# Side-chain recognition of a clostridial DUF3806 protein by a minibinder

The target was a DUF3806 domain-containing protein from Clostridia.

Target sequence: MGLFRKKQKDNPTALEMKSLAEKAVEHGKRFNYDFDYKRESIEELEEVLDKYEPATKKIYATDEEIWELSLIFGAYLGEVLLRTGLKHAGFVWVDENGIPILKKNEQTKVSPISKVFKRLKNGKEDNIKPFFDIGICIAQQESKFKIK

Starting minibinder sequence: MSKKLRRLLTMLSIGKDIADISNKLSEDMAKESKKVLKQNKKYMKIIKKVVKSGDKEKEDKVVDKLSKKAEKQLEKFLKYVGIDAKDIMNYVDE

Here is the predicted structure of the unmutated complex.
Amino acid sequence: MGLFRKKQKDNPTALEMKSLAEKAVEHGKRFNYDFDYKRESIEELEEVLDKYEPATKKIYATDEEIWELSLIFGAYLGEVLLRTGLKHAGFVWVDENGIPILKKNEQTKVSPISKVFKRLKNGKEDNIKPFFDIGICIAQQESKFKIK
Amino acid sequence: MSKKLRRLLTMLSIGKDIADISNKLSEDMAKESKKVLKQNKKYMKIIKKVVKSGDKEKEDKVVDKLSKKAEKQLEKFLKYVGIDAKDIMNYVDE
């Protein structure tokens, strides 16, 4: 019995997030984007969110409806984070009080679903691109405490 | 929303993103992140009040003043946590 099989079997949150990320891929196709889980696709994801944010306001979407979108697009953002560097740094999907997050330890947690929720609620000031770059930098420990 | 106001809010949002992650990395980083979060909360209170007033001339003056302070704070915080300010400030300046 391999560790790969046990990790996959023991992490239902990660399996759910991969499934939701594939729904984001389907939304990307709707806008003629090929969401390929590469870091460059984060610019395309920001563009898709820029389309959805005003649409949700036009229809008076509830916080629950916006959260559903945030699960989909936040799962994709999290999967790109993992593949770009956070997986190697030891981050995994966990369910923390009903909210999926990327967690390395009790001190180091990244919440891509919450970030997408803020992007949809607030608009362009909550752009996901700098959040992505910051997350990668911190995960690689190059952002360790430094005073200059 | 004006371009200047969006730029200011973007700088505050980036600072909050860094502080939220770094707040849990070490005692020294947690202390610095707490200072940034406290200052951002103060700035957001001022911004909300002036935007609600509808006085665009007052809003522009407040946004100009707070933008200078927020930019200095964010650049210092980025340097403190070891993130290249050039890369992050490109998102701010569009």

All structures and binding effects here were model predictions, and experiments might show otherwise.

## 1. p.Lys24Arg and p.Val81Phe

Binder Lys24, in a loop, rested against target Gln107, while Val81 in helix 3 had no lasting contact with the target. Binding was evaluated for the pair of substitutions, which hurt it in the prediction, so the starting design remained the current lead. The variant could not be placed reliably on the target. Either larger side chain may have caused crowding.

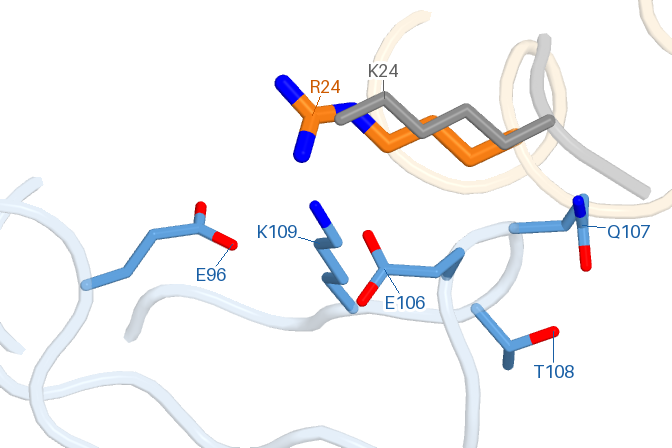
The p.Lys24Arg site, with the old side chain in gray, the new one in orange and target residues including Glu106, Gln107 and Thr108 in blue. Only one of the repeated predictions is pictured each time, with dashes for its possible hydrogen bonds; a bond that most other predictions lack is treated as absent in the text.

## 2. p.Tyr91Lys

Tyr91, in binder helix 4, lay against target Lys129, Pro130 and Asp133 and hydrogen-bonded to that aspartate. Against the current lead, the variant lost heavily on predicted affinity. Its bound position was uncertain. Lysine could in principle pair with the aspartate, but it probably could not replace the ring's broad packing surface.

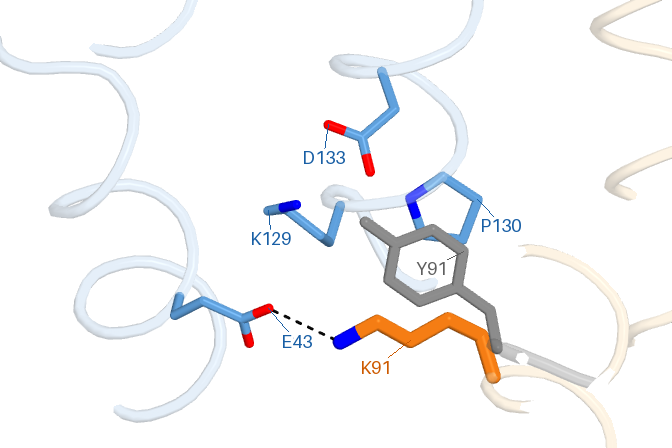
The p.Tyr91Lys site with target Lys129, Pro130 and Asp133.

## 3. p.Asp20Ile, p.Asp28Glu and p.Tyr80Lys

Asp20 in binder helix 1 grazed target Lys118; Asp28 in helix 2 and Tyr80 in helix 3 had no regular partners. Under these substitutions, computed affinity went down sharply, and no dependable complex emerged. Removing a negative charge near the target lysine was a plausible cause, though the three effects could not be separated.

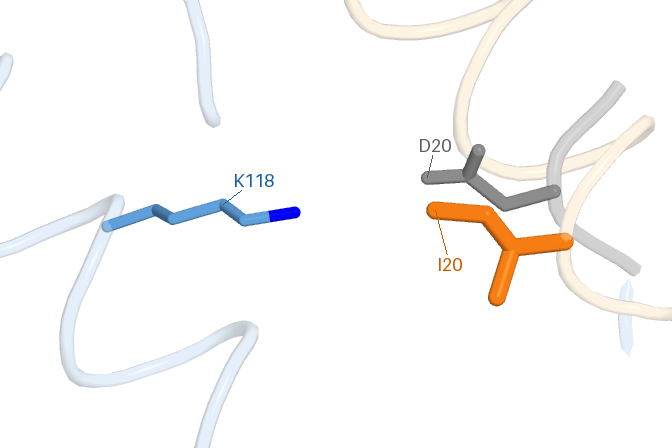
The p.Asp20Ile site beside target Lys118.

## 4. p.Gly82Pro and p.Ile88Val

Binder loop residue Gly82 brushed target Glu142 and Ser143, and Ile88 in helix 4 sat against target Ile134. The binder bearing both substitutions was predicted to stick far worse than the current lead. Its contacts were unresolved. Proline may have distorted the loop, or the shorter valine may have loosened the hydrophobic packing.

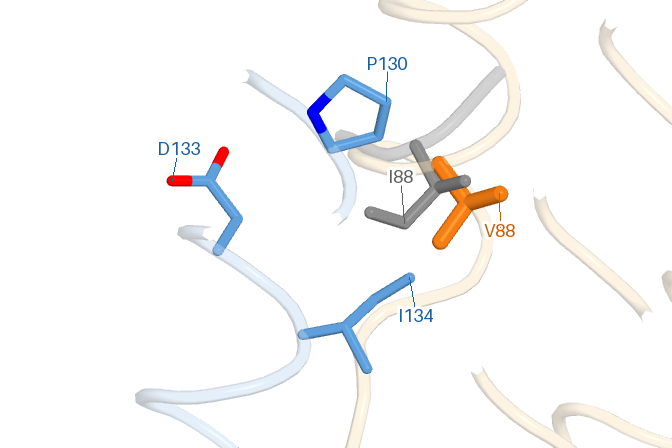
The p.Ile88Val site, overlaid on the earlier design's pose, with target Pro130, Asp133 and Ile134.

## 5. p.Thr10His, p.Ile21Met and p.Asp28Phe

In binder helix 1, Thr10 lightly met target Lys124 and Glu125, and Ile21 nestled against target Val110 and Ile138. Binder Asp28 had no consistent contact. Bearing these substitutions, the binder bound much less strongly in the model and had no well-defined placement. Flexible methionine may have fitted the nonpolar patch less well than branched isoleucine, although either companion change could have contributed.

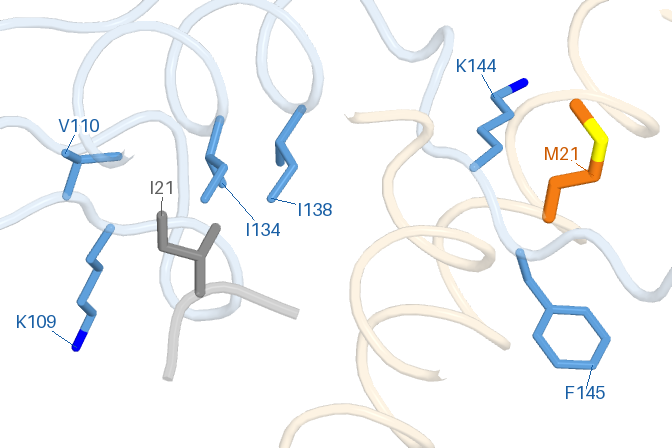
The p.Ile21Met site, overlaid on the earlier pose, with target residues including Val110, Ile134 and Ile138.

## 6. p.Arg6Glu, p.Leu25Ala and p.Tyr80His

Arg6 in binder helix 1 skimmed target Lys124 and Glu125, loop residue Leu25 leaned on target Thr108, and binder Tyr80 lacked a steady partner. With these substitutions, the binder was expected to bind far less avidly. No reliable geometry was obtained. Possible costs included a new negative charge near target Glu125 and the loss of leucine's packing surface.

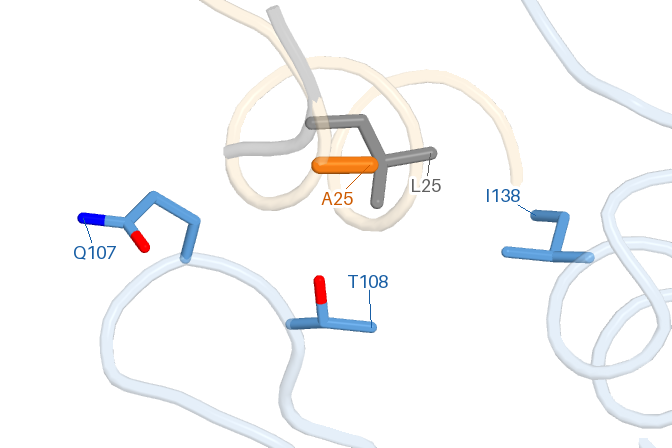
The p.Leu25Ala site, overlaid on the earlier pose, with target Gln107, Thr108 and Ile138.

## 7. p.Leu9Arg and p.Asp17Val

In binder helix 1, Leu9 lay against target Glu125. Binder Asp17 contacted target Phe131 and Lys115, forming a salt bridge with the lysine, but also sat near the like-charged target Asp126. Binding was evaluated for the pair, which hurt it greatly in the prediction. The new contacts could not be assigned. Losing the salt bridge may have outweighed any relief from repulsion, with the arginine's share unknown.

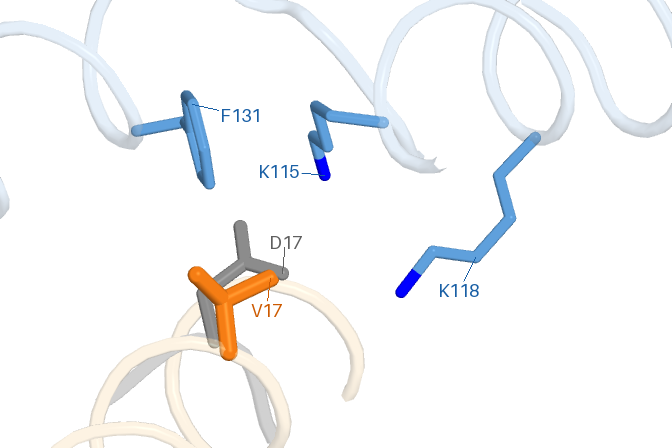
The p.Asp17Val site, overlaid on the earlier pose, with target Lys115, Lys118 and Phe131.

## 8. p.Met29Ile, p.Met89Leu and p.Asn90Lys

Met29 in binder helix 2, and Met89 and Asn90 in helix 4, made no persistent target contacts. Against the current lead, the variant won on predicted affinity by a wide margin, and all three substitutions were carried forward.

Ile29 and Leu89 still lacked steady partners, and Lys90 only grazed target Asp133, so direct contacts explained little. Charge attraction or a better-organized binder fold may have helped, but no single substitution could be credited.

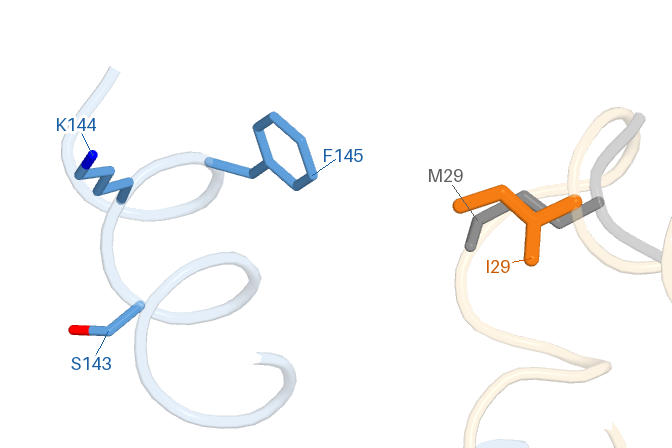
The p.Met29Ile site with target Ser143, Lys144 and Phe145.

## 9. p.Ile83Glu

In the current lead, loop residue Ile83 rested on target Cys137. Under p.Ile83Glu, modelled affinity went down steeply, and the binder's placement became uncertain. The likely reason was that a carboxylate is costly to strip of water against a nonpolar stretch of target helix.

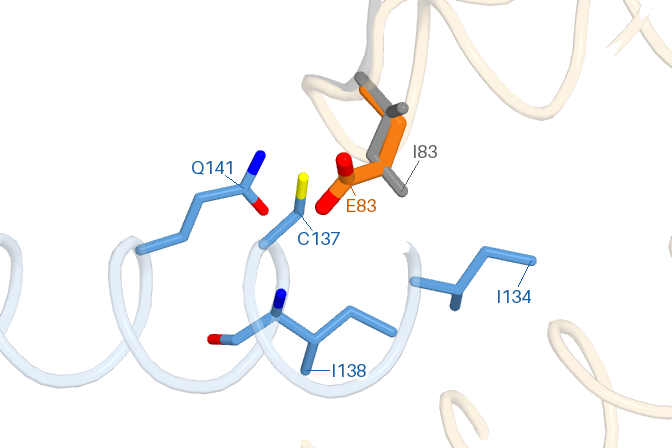
The p.Ile83Glu site, overlaid on the earlier pose, with target Ile134, Cys137, Ile138 and Gln141.

## 10. p.Tyr91Glu

Binder Tyr91 still lay across target Lys129, Pro130 and Asp133, with its hydrogen bond intact. The binder bearing glutamate there was predicted to stick far worse than the current lead. No trustworthy bound arrangement resulted. Since both charges had now fared poorly, the site probably depended on tyrosine's ring, its hydrogen bond or both.

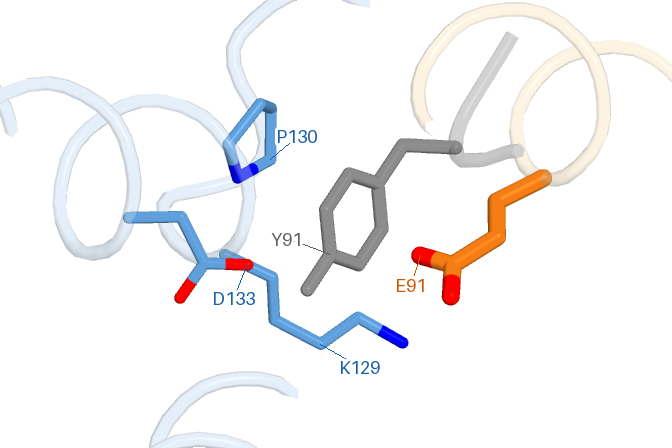
The p.Tyr91Glu site, overlaid on the earlier pose, with target Lys129, Pro130 and Asp133.

## 11. p.Tyr80Lys

Tyr80 in binder helix 3 had no sustained contact with the target. Bearing the p.Tyr80Lys substitution, the binder bound much more strongly in the model and became the current lead.

Lys80 had no steady partner either, so the effect was presumably indirect, perhaps through the neighboring loop. The same substitution had appeared in variant 3, where its companions or the different background may have masked a benefit.

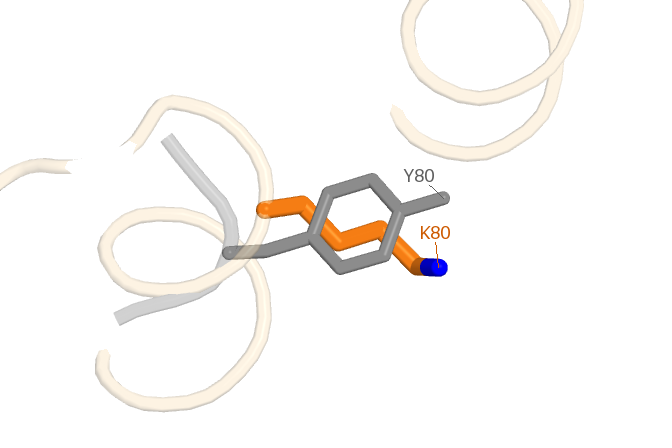
The p.Tyr80Lys site, with no target residue near enough to be drawn.

## 12. p.Asp17Phe, p.Ile88Leu and p.Glu94Asp

Binder Asp17 now formed salt bridges with target Lys115 and Lys118 while touching target Phe131. Binder Ile88 met target Ile134, and the terminal Glu94 paired with target Lys129. With these substitutions, the binder was expected to bind far less avidly. Its interface could not be defined. Phenylalanine cannot form salt bridges, which offered one explanation; altered branching at position 88 and a shorter reach at 94 offered others.

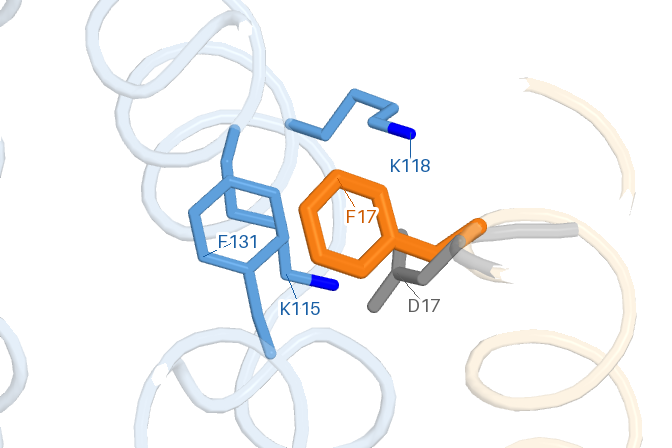
The p.Asp17Phe site, overlaid on the earlier pose, with target Lys115, Lys118 and Phe131.

## 13. p.Ile14Arg and p.Leu25Gly

Ile14 in binder helix 1 pressed against target Pro130, while Leu25 made glancing contact with target Gln107, Thr108, Ile138 and Glu142. Binding was evaluated for the pair, which hurt it severely in the prediction. No clear binding mode emerged. Arginine may have brought charge into a nonpolar contact, and glycine may have left the loop too flexible.

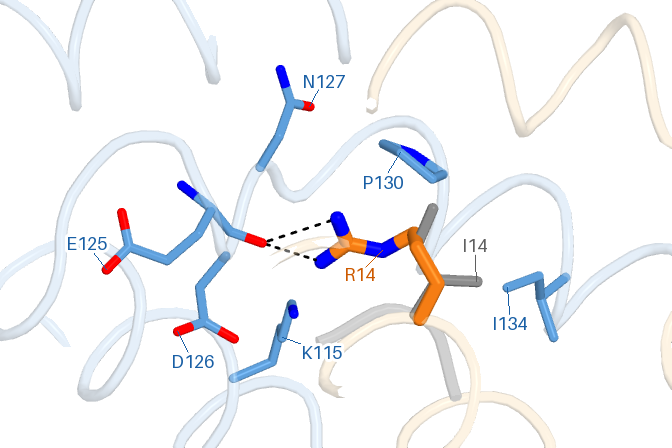
The p.Ile14Arg site with target residues including Asp126, Pro130 and Ile134.

## 14. p.Asp17Val and p.Ile18Tyr

Binder Asp17 bridged target Lys115 and Lys118, and its helix 1 neighbor Ile18 lay against target Ile134. Against the current lead, the variant lost by a wide margin on computed affinity. Its orientation was uncertain. Tyrosine may have been too bulky, and every variant lacking Asp17 had fared poorly, although that residue was never changed alone.

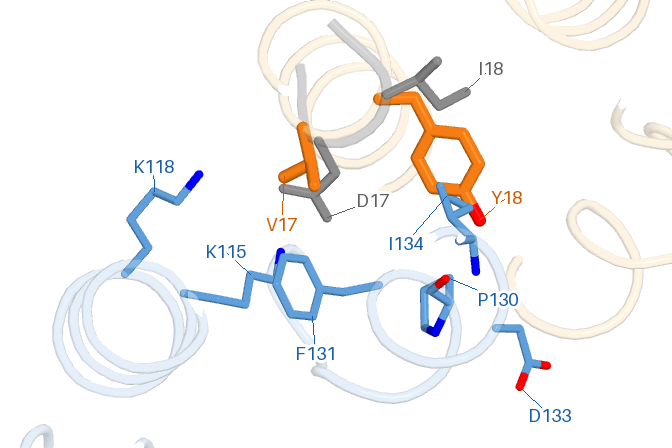
The p.Asp17Val and p.Ile18Tyr sites, overlaid on the earlier pose, with target residues including Lys115, Lys118, Phe131 and Ile134.

## 15. p.Ile18Val and p.Leu89Met

Binder Ile18 contacted target Ile134, whereas Leu89, here returned to its starting methionine, had no regular partner. Under these substitutions, predicted affinity went up, and the variant became the current lead.

Val18 kept the contact with target Ile134, and Met89 gained no steady one. The smaller branched residue may have let helix 1 settle more comfortably, but the two effects were not separated. Leu89 was evidently dispensable in this background.

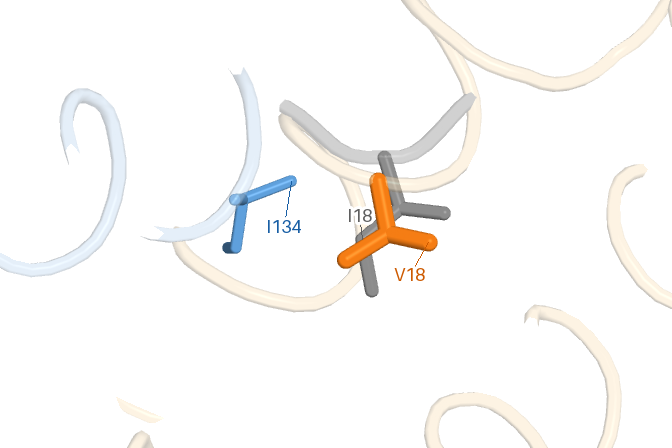
The p.Ile18Val site beside target Ile134.

## 16. p.Leu9Arg and p.Val81Ala

Binder Leu9 lay against target Glu125, and Val81 lightly touched target Gln141 and Phe145. The binder bearing both substitutions was predicted to stick far worse than the current lead.

Arg9 still met target Glu125, and Ala81 made a backbone hydrogen bond to target Gln141. Elsewhere, however, binder Leu25 and Ile29 lost the packing against target Phe145 that they had in the current lead. That hydrophobic loss plausibly outweighed the new hydrogen bond.

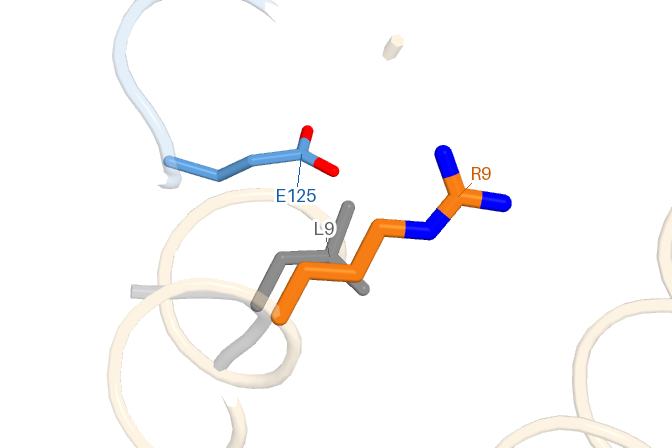
The p.Leu9Arg site beside target Glu125.

## 17. p.Leu25Asn, p.Gly82Asn and p.Tyr91Leu

Binder Leu25 nestled against target Phe145 and Ile147, Gly82 made a backbone hydrogen bond to target Gln141, and Tyr91 retained its contacts with target Lys129, Pro130 and Asp133. Bearing these substitutions, the binder bound much less strongly in the model and could not be positioned reliably. A polar residue at position 25, a more constrained backbone at 82 or the missing ring and hydroxyl at 91 could each have been responsible.

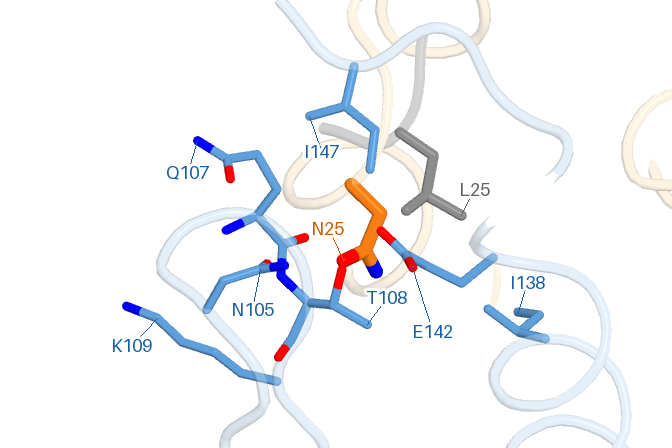
The p.Leu25Asn site, overlaid on the earlier pose, with target residues including Thr108, Ile138 and Ile147.

## The preferred design and what the target favored

Variant 15 was the best overall, with far better predicted binding than the start. It carried p.Ile18Val, p.Met29Ile, p.Tyr80Lys and p.Asn90Lys.

Final sequence: MSKKLRRLLTMLSIGKDVADISNKLSEDIAKESKKVLKQNKKYMKIIKKVVKSGDKEKEDKVVDKLSKKAEKQLEKFLKKVGIDAKDIMKYVDE

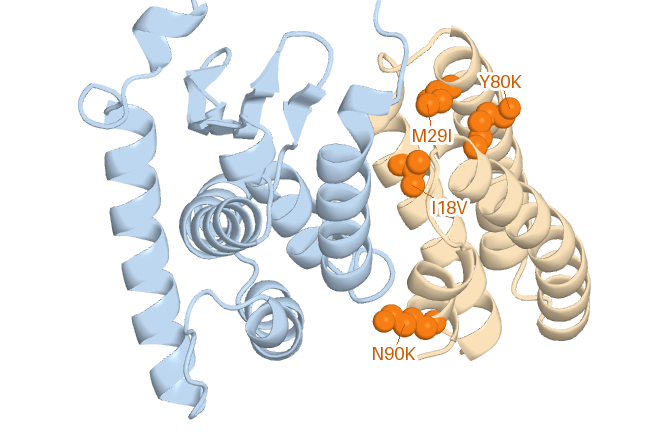
The final complex, with the target in pale blue, the binder in pale orange and side chains differing from the start as orange spheres.

The predictions favored branched aliphatic side chains at the center of the interface. Binder Ile14 met target Pro130; binder Val18, Ile83 and Ile88 gathered around target Ile134, with Ile83 also reaching target Cys137; and binder Ile21 covered target Val110, Phe131 and Ile138. Binder Leu25 and Ile29 extended this surface to target Phe145.

Around that center, the models favored tyrosine at binder position 91 and acidic residues facing lysines: binder Asp17 with target Lys115 and Lys118, Asp20 with target Lys118, and Glu94 with target Lys129. Binder Ser13, which was never varied, hydrogen-bonded to target Lys115, Asp126 and the Glu125 backbone, while binder Gly82 made a backbone hydrogen bond to target Gln141. Lysine was preferred to tyrosine at binder position 80 despite having no steady contact.

The clearest things to avoid, on single-substitution evidence, were a charged residue at binder position 91 and glutamate at 83. Combined substitutions argued more tentatively against removing Asp17, placing arginine at 9 or 14, enlarging residue 18, or making residue 25 small or polar. Overall, the predictions favored preserving the nonpolar center and its polar rim, with changes kept conservative or confined to the periphery.